The binder covers a mostly helical surface of a bacterial periplasmic heavy metal sensor. The target's L55, L58, F70 and L73 form a hydrophobic patch, bordered by its basic R51, K69, R72, K76 and R77.Target sequence: MGEELKKDRAESKRHMDNLKAELAKDSPDRVRIHEAINKMEAINTLIHLRRIDSLLDLRQLLTPKQREKFKRLGEKREHAMKKEGKKPRR

Starting antibody Fv: VH: EVKLEESGGGLVQPGGSMKLSCVASGISLYLKFLSWVRQSPEKGLEWVAEIDNYLMGYATHYAASVKGRFTISRDDSKSSVYLQMNNLRPEDTGIYYCTTTDLLDEAMKYWGQGTSLTVSS VL: DIVLTQSPASLAVSLGQRATISCRASESLSDDVGSDLNWFQQRPGQPPKLLIYAADNLESGVPARFSGSGSGTDFSLNIHPMEEDDTAMYFCQQSEELPYTFGGGTKLEIK

Here is the predicted structure of the unmutated complex.
């Protein structure tokens, strides 16, 4: 898990760096830009799915009291993000 | 034996930058939330920043006084947490502790010895 | 933000007697699964050490003479009997919501 995540994050970052480098050119290649974005987003999607699956697996191991604590932790984090994100209404 | 060891503090001028590091041994950080808490005579103990674990998406949270200037990060493979501090102000002066919080208990159980930061002309 | 007010600011207690430190929260802390109010001890030159979590749970390795109580906005730390090693600063801390906040501290010493 740790080694696979590290590899995937490094690969995603490599594509992001390629994107930034291409955008900095006087005549950026649109094909290279699209390829970098698509590859980066595909890797990020896989990372996200693995994380959610691991989270669901953890929940199955918790007692009812622990599940309630976990639910409240999620609510506290959601509330904190709203409090920090004084963004336009959308 | 669990140990958290901070490093990187020192003397810096206002507007300067500093990066703090904290290395954990004897404990797995996988399920831990990691925080920085600072202490000064004027403000006492003050929570500064927290980074969630992998399962919670490594989400970051900051005290209003440091948001936009400080960046918390972690590297679980190195058992480490970091605090990048930019545009430092005299009121950032204090002892900085790294600490761990369990996912379910939300209690700061393990603390480092602290590293001193002084922001002064 | 939740403000925690500790009292007294300083307390001197004879060996073997009871020390009581109060912490008042500016907002009620929920207690459905235990109140998110913690207590820390800090000796000079050392980091804080967790004593009590979730208002009344004794942390592993902490002597049984320490106990916590309270709910809502009013919480207490009790030390009985008072020992020489208990000379320290004591802080309450809430983890009900971010930003986490600490009380101003209570200096406890032997009379």
């Amino acid at each position: 898990m740790g080694e696979e995540l590290k590899k995937d994050r490094a690969e995603s970052k490599r594509h992001m760096d390629n994107l930034k480098a291409e955008l900095a050119k006087d005549s950026p290649d649109r094909v290279r830009i699209h390829e970098a974005i698509n590859k980066m987003e595909a890797i990020n999607t896989l990372i996200h799915l693995r994380r959610i699956d691991s989270l669901l697996d953890l929940r199955q191991l918790l007692t009812p009291k622990q599940r309630e604590k976990f639910k409240r932790l999620g609510e506290k984090r959601e509330h904190a993000m709203k409090k920090e994100g004084k963004k336009p209404r959308r | 034996e669990v140990k958290l060891e901070e490093s990187g503090g020192g003397l810096v001028q206002p507007g300067g930058s500093m990066k703090l590091s904290c290395v954990a041994s004897g404990i797995s950080l996988y399920l831990k939330f990691l925080s920085w808490v600072r202490q000064s005579p004027e403000k006492g103990l003050e929570w500064v920043a927290e980074i969630d674990n992998y399962l919670m998406g490594y989400a970051t949270h900051y005290a209003a006084s440091v948001k936009g200037r400080f960046t918390i990060s972690r590297d679980d493979s190195k058992s480490s947490v970091y605090l990048q501090m930019n545009n430092l102000r005299p009121e950032d002066t204090g002892i900085y502790y790294c600490t761990t919080t369990d996912l379910l208990d939300e209690a700061m159980k393990y603390w480092g010895q602290g590293t001193s930061l002084t922001v002064s002309s | 933000d939740i403000v925690l007010t500790q009292s007294p600011a300083s307390l001197a207690v004879s060996l073997g007697q009871r020390a009581t430190i109060s912490c008042r929260a500016s907002e009620s802390l929920s207690d459905d699964v235990g109140s998110d109010l913690n207590w820390f001890q800090q000796r000079p030159g050392q980091p804080p050490k967790l004593l009590i979590y979730a208002a009344d749970n004794l942390e592993s390795g902490v002597p049984a003479r320490f106990s916590g109580s309270g709910s809502g906005t009013d919480f207490s730390l009790n030390i009985h009997p008072m020992e020489e090693d208990d000379t320290a600063m004591y802080f309450c801390q809430q983890s009900e919501e971010l930003p986490y906040t600490f009380g101003g501290g209570t200096k406890l010493e032997i009379k």

Nothing here has been measured: the structures and all effects on binding are a model's predictions. Numbering is sequential along each chain. Binder residues are marked VH or VL, and the template is the best design so far, on which each variant is built.

## VH G57I/L104T

Per the model, VH G57I/L104T probably impairs recognition of the target. In the template, VH L104 in CDR-H3 lies against target Q66 and F70, while VH G57 in CDR-H2 grazes target R51. Threonine offers less hydrophobic surface, but the variant cannot be placed reliably, and either mutation could be responsible.

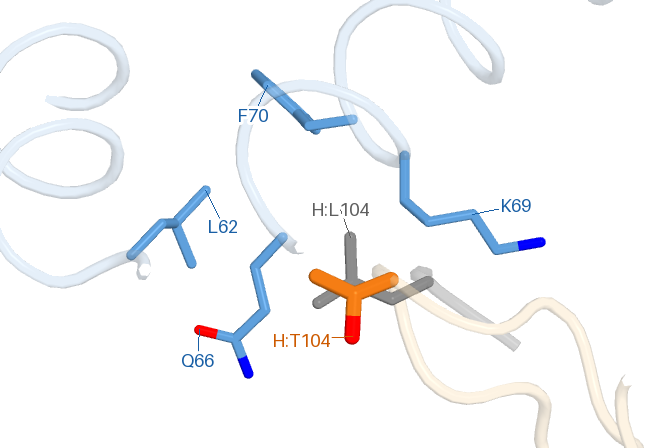
VH L104T near target L62, Q66, K69 and F70, with the old side chain gray, the new one orange and target residues blue. Here and below, any dashes link polar atoms that lie close in one sampled model; the description keeps to bonds found in a majority of the models.

## VH L55S

With VH L55S, the binder is predicted to bind less tightly. This CDR-H2 leucine rests on target S54 and L55, and its backbone hydrogen-bonds to target R51. The variant's placement is uncertain, but serine is presumably too small and polar to replace that packing.

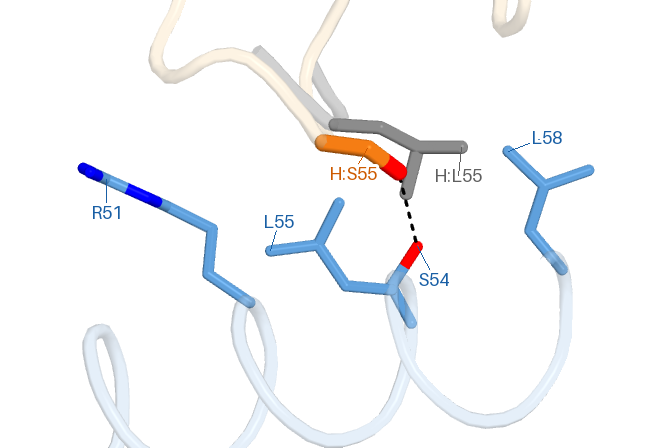
VH L55S beside target R51, S54, L55 and L58.

## VL E96R

For VL E96R, the prediction is little change in binding. Glutamate and arginine alike only brush target K76 from CDR-L3, which may explain why the charge reversal is tolerated. Some framework contacts come and go, and the template stays.

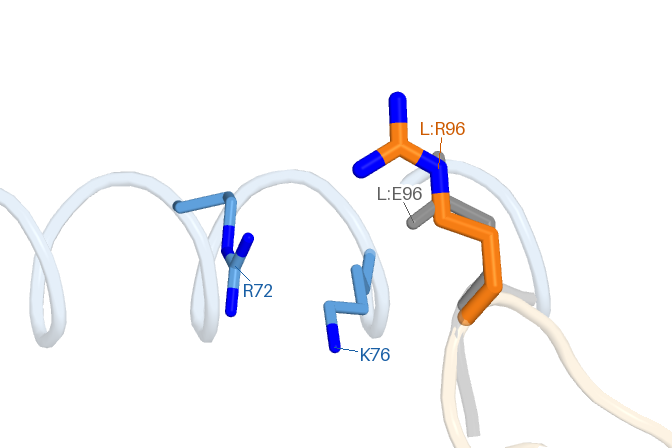
VL E96R near target R72 and K76.

## VH D52W/L104Y

The model suggests that VH D52W/L104Y severely impairs recognition. Tryptophan cannot keep the salt bridge from VH D52 in CDR-H2 to target R77, and tyrosine may crowd the spot where VH L104 meets target F70. Without a dependable structure, I cannot apportion the damage.

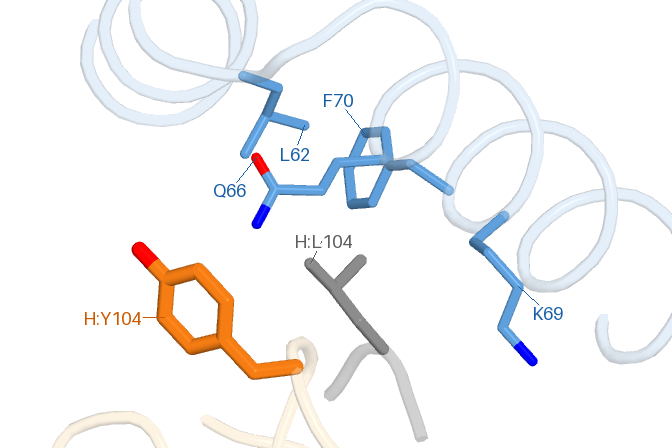
VH L104Y, overlaid on the template's pose, with target L62, Q66, K69 and F70.

## VH Y30R/F33D

With VH Y30R/F33D, modelled binding is far weaker. Of these CDR-H1 residues, VH Y30 has no consistent partner, whereas VH F33 lies against target L73 and R77. Replacing that ring with a short carboxylate is the likelier problem, though the mutations come together and the complex is poorly defined.

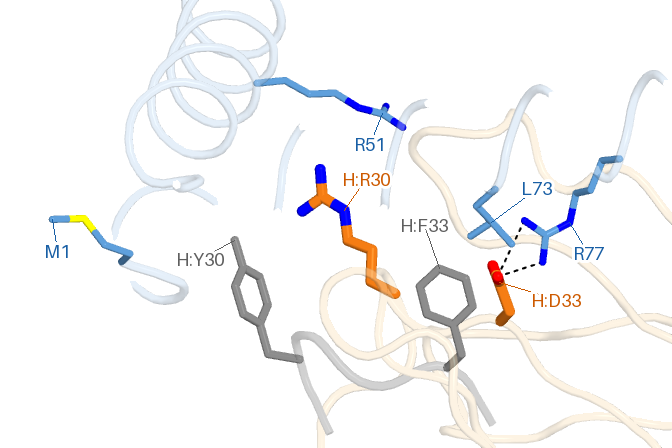
VH Y30R/F33D with target M1, R51, L73 and R77.

## VL G34Q

VL G34Q is predicted to enhance binding. The CDR-L1 glycine makes no lasting contact, but glutamine reaches target R72 and packs against it. Nearby VL D31 gains packing and a salt bridge with the same arginine, and the VH G57 backbone bonds to target R89. These gains apparently outweigh some lost framework contacts, and the variant becomes the template.

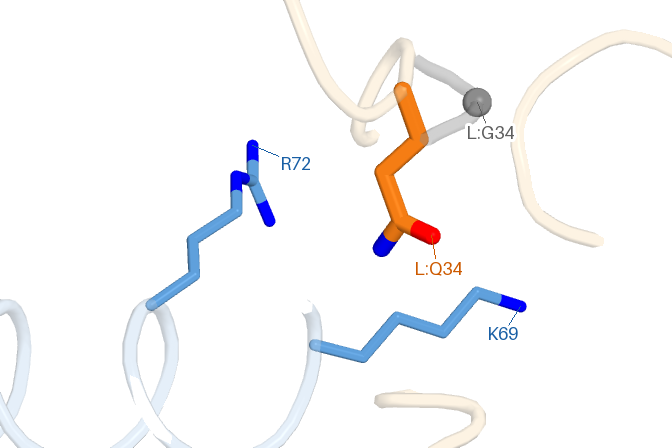
VL G34Q beside target K69 and R72.

## VH L55I

Per the model, VH L55I probably leaves recognition intact. Isoleucine keeps both the packing against target S54, L55 and L58 and the backbone bond to target R51. Either aliphatic shape seems to serve, and the template retains leucine.

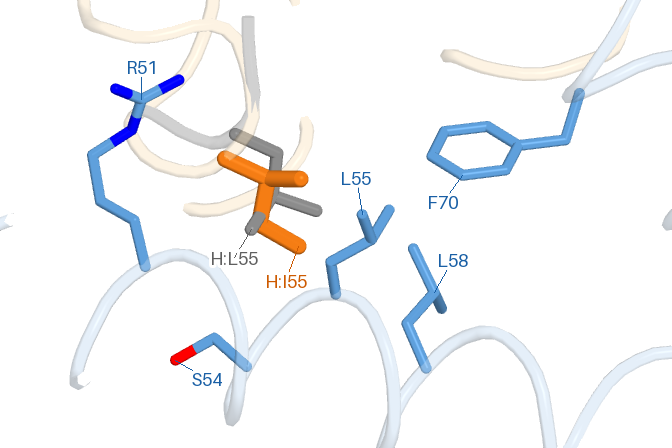
VH L55I among target R51, S54, L55, L58 and F70.

## VH L104I

With VH L104I, the modelled binder holds the target less tightly. Isoleucine still meets target Q66, K69 and F70, and even adds target L62. However, VH Y54 and VH L55 lose their hydrogen bonds with target R51, so branching closer to the backbone may shift how the neighbouring loop sits.

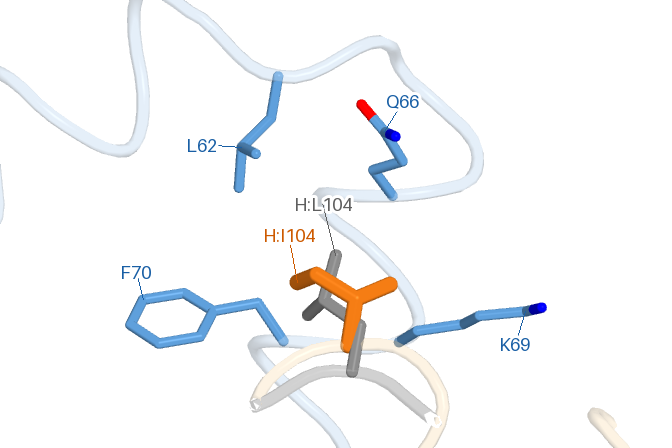
VH L104I against target L62, Q66, K69 and F70.

## VH F33V

The prediction for VH F33V is reduced binding. Phenylalanine spans target L73 and R77, whereas valine loses the leucine and scarcely reaches the arginine. Hydrophobicity alone seems insufficient here without the ring's reach.

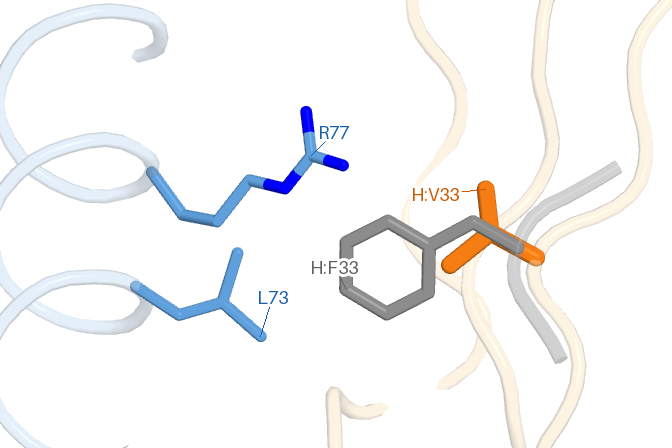
VH F33V facing target L73 and R77.

## VH D52E/VL Y100W

According to the model, VH D52E/VL Y100W probably enhances recognition. The longer VH E52 packs along target R77 and moves its salt bridge from there to target R89. In CDR-L3, VL W100 trades tyrosine's hydrogen bond to target R77 for packing against it. That arginine also gains contact with VH H61 and a salt bridge to VH E106. Enclosing it better may be the benefit, though neither mutation can be credited alone. Both enter the template.

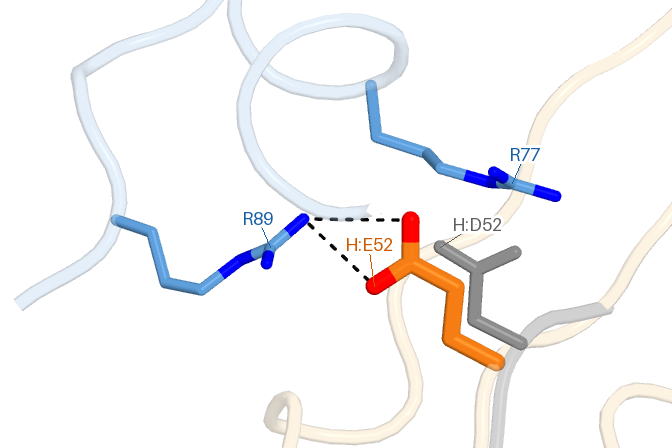
VH D52E with target R77 and R89.

## VH E106R

With VH E106R, the binder is expected to bind far less tightly. The CDR-H3 glutamate pairs with target K76 and R77 and touches target L73. Arginine instead brings positive charge close to target R72 and K76, and the bridge from VH E50 to target R77 also disappears. Attraction turning into repulsion is the natural reading.

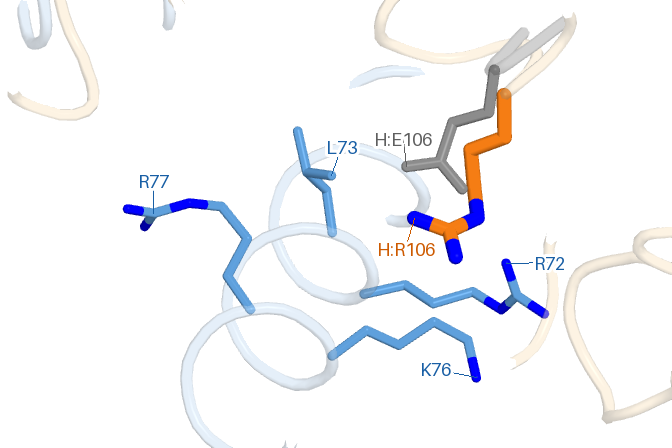
VH E106R among target R72, L73, K76 and R77.

## VH L55N/G57P

VH L55N/G57P is computed to reduce binding. VH N55 hydrogen-bonds to target S54 and still touches target L55, but gives up target L58 and the backbone bond to target R51. VH P57 adds packing against that arginine. The loss fits the earlier serine result at VH 55, although proline could also constrain the loop unfavourably.

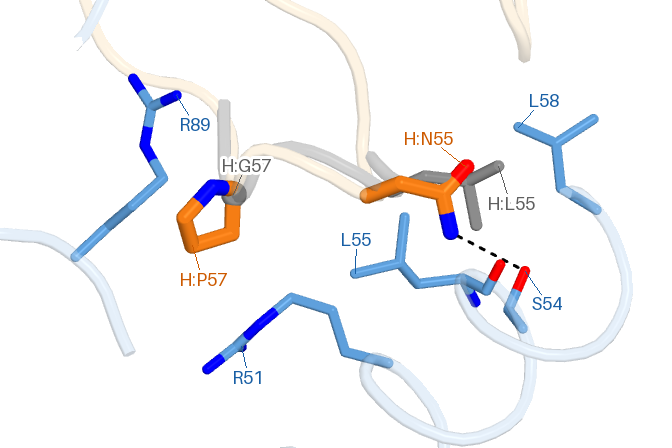
VH L55N/G57P with target R51, S54, L55, L58 and R89.

## VH Y54E

Per the model, VH Y54E probably impairs recognition. This CDR-H2 tyrosine lies against target M1, L5 and R51 and bonds to the arginine's backbone. Glutamate keeps only target M1 and L5, while adjacent VH L55 lets go of target R51 and L58. The ring seems to help seat this stretch of the loop.

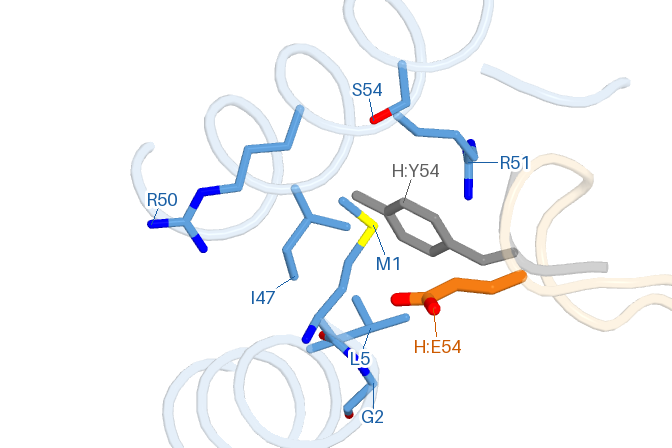
VH Y54E with surrounding target residues, including M1, L5 and R51.

## VL L98N

With VL L98N, predicted binding is much weaker. In the template, this CDR-L3 leucine covers target A80, whose methyl group offers an amide no hydrogen-bonding partner. The variant has no trustworthy docked structure, and that small contact does not fully explain so large a loss.

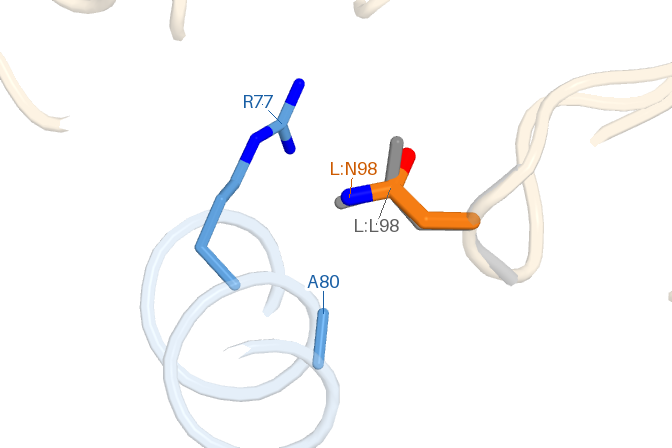
VL L98N, overlaid on the template's pose, near target R77 and A80.

## VH G57N

For VH G57N, the predicted effect is stronger binding. Asparagine packs against target R51, which glycine only skims, and no other contact changes. As at VL 34, giving a glycine position a side chain seems to add useful surface against an arginine. The mutation joins the template.

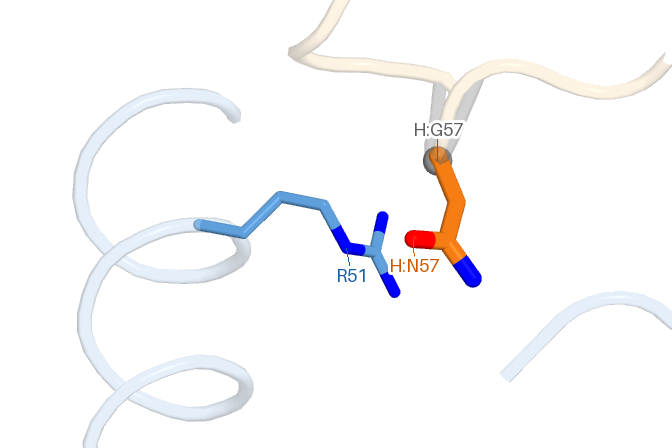
VH G57N beside target R51.

## VH L103I/VL E96R

The model indicates that VH L103I/VL E96R probably leaves recognition intact. In CDR-H3, VH I103 preserves the packing against target F70 and L73. VL E96 now forms a salt bridge with target R72, which arginine replaces with a close like charge. New contacts, including VL D31 packing against target R72, may compensate. Neither mutation is kept.

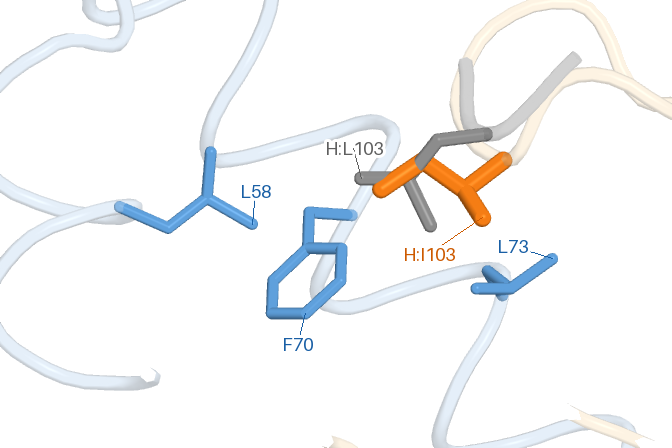
VH L103I with target L58, F70 and L73.

## VH L103V/D105N

With VH L103V/D105N, the binder appears in the model to bind less tightly. Valine retains target L73 but misses target F70, and VH L104 loses that ring too. VH 105 hardly touches target K69 in either form. Lost packing is the plainer explanation, though removing a negative charge near this basic surface could contribute.

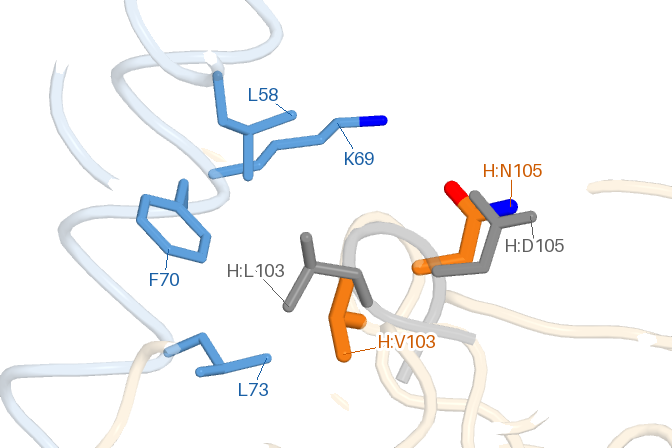
VH L103V/D105N near target L58, K69, F70 and L73.

## VH L55I/E106D

VH L55I/E106D is predicted to do little to binding. Isoleucine again reproduces leucine's contacts. Aspartate loses packing against target K76 but keeps the salt bridges to target K76 and R77, suggesting that charge matters more than length. The template is unchanged.

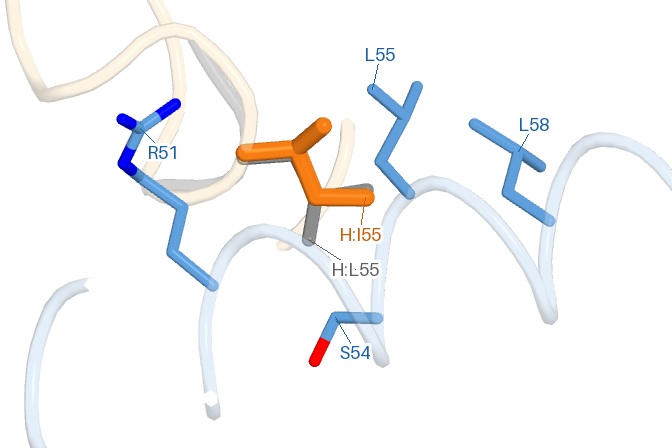
VH L55I against target R51, S54, L55 and L58.

## What the predictions favour

The best design carries VH D52E/G57N and VL G34Q/Y100W. It is predicted to bind far better than the starting Fv, with moderate confidence in the modelled interface.

Final sequence: VH: EVKLEESGGGLVQPGGSMKLSCVASGISLYLKFLSWVRQSPEKGLEWVAEIENYLMNYATHYAASVKGRFTISRDDSKSSVYLQMNNLRPEDTGIYYCTTTDLLDEAMKYWGQGTSLTVSS VL: DIVLTQSPASLAVSLGQRATISCRASESLSDDVQSDLNWFQQRPGQPPKLLIYAADNLESGVPARFSGSGSGTDFSLNIHPMEEDDTAMYFCQQSEELPWTFGGGTKLEIK

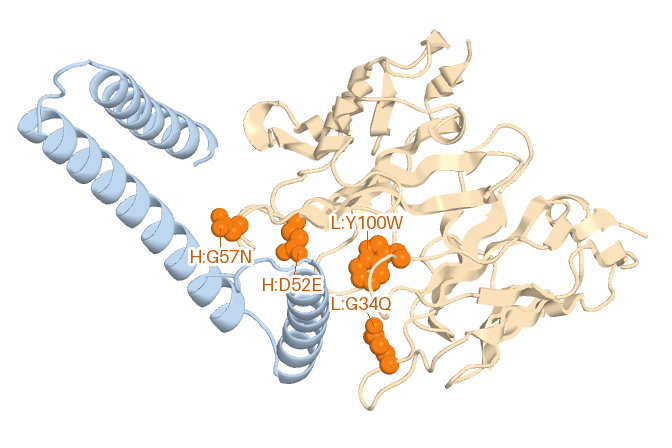
The final complex, with the target pale blue, the binder pale orange and side chains that differ from the start as orange spheres.

Over the target's hydrophobic patch, the predictions favour leucine-sized aliphatic side chains: leucine or isoleucine at VH 55 and probably VH 103, and leucine itself at VH 104. They also favour keeping leucine at VL 98 and the rings of VH F33 and VH Y54.

Along the basic residues, they favour acids together with packing. VH 106 suits either acidic side chain, facing target K76 and R77, and VH E52 with VL W100 works as a pair around target R77 and R89. Glutamine at VL 34 and asparagine at VH 57 add contact with target R72 and R51, respectively.

The changes to avoid are a positive charge at VH 106, polar replacements for the contacting leucines, and smaller side chains in place of the VH 33 and VH 54 rings.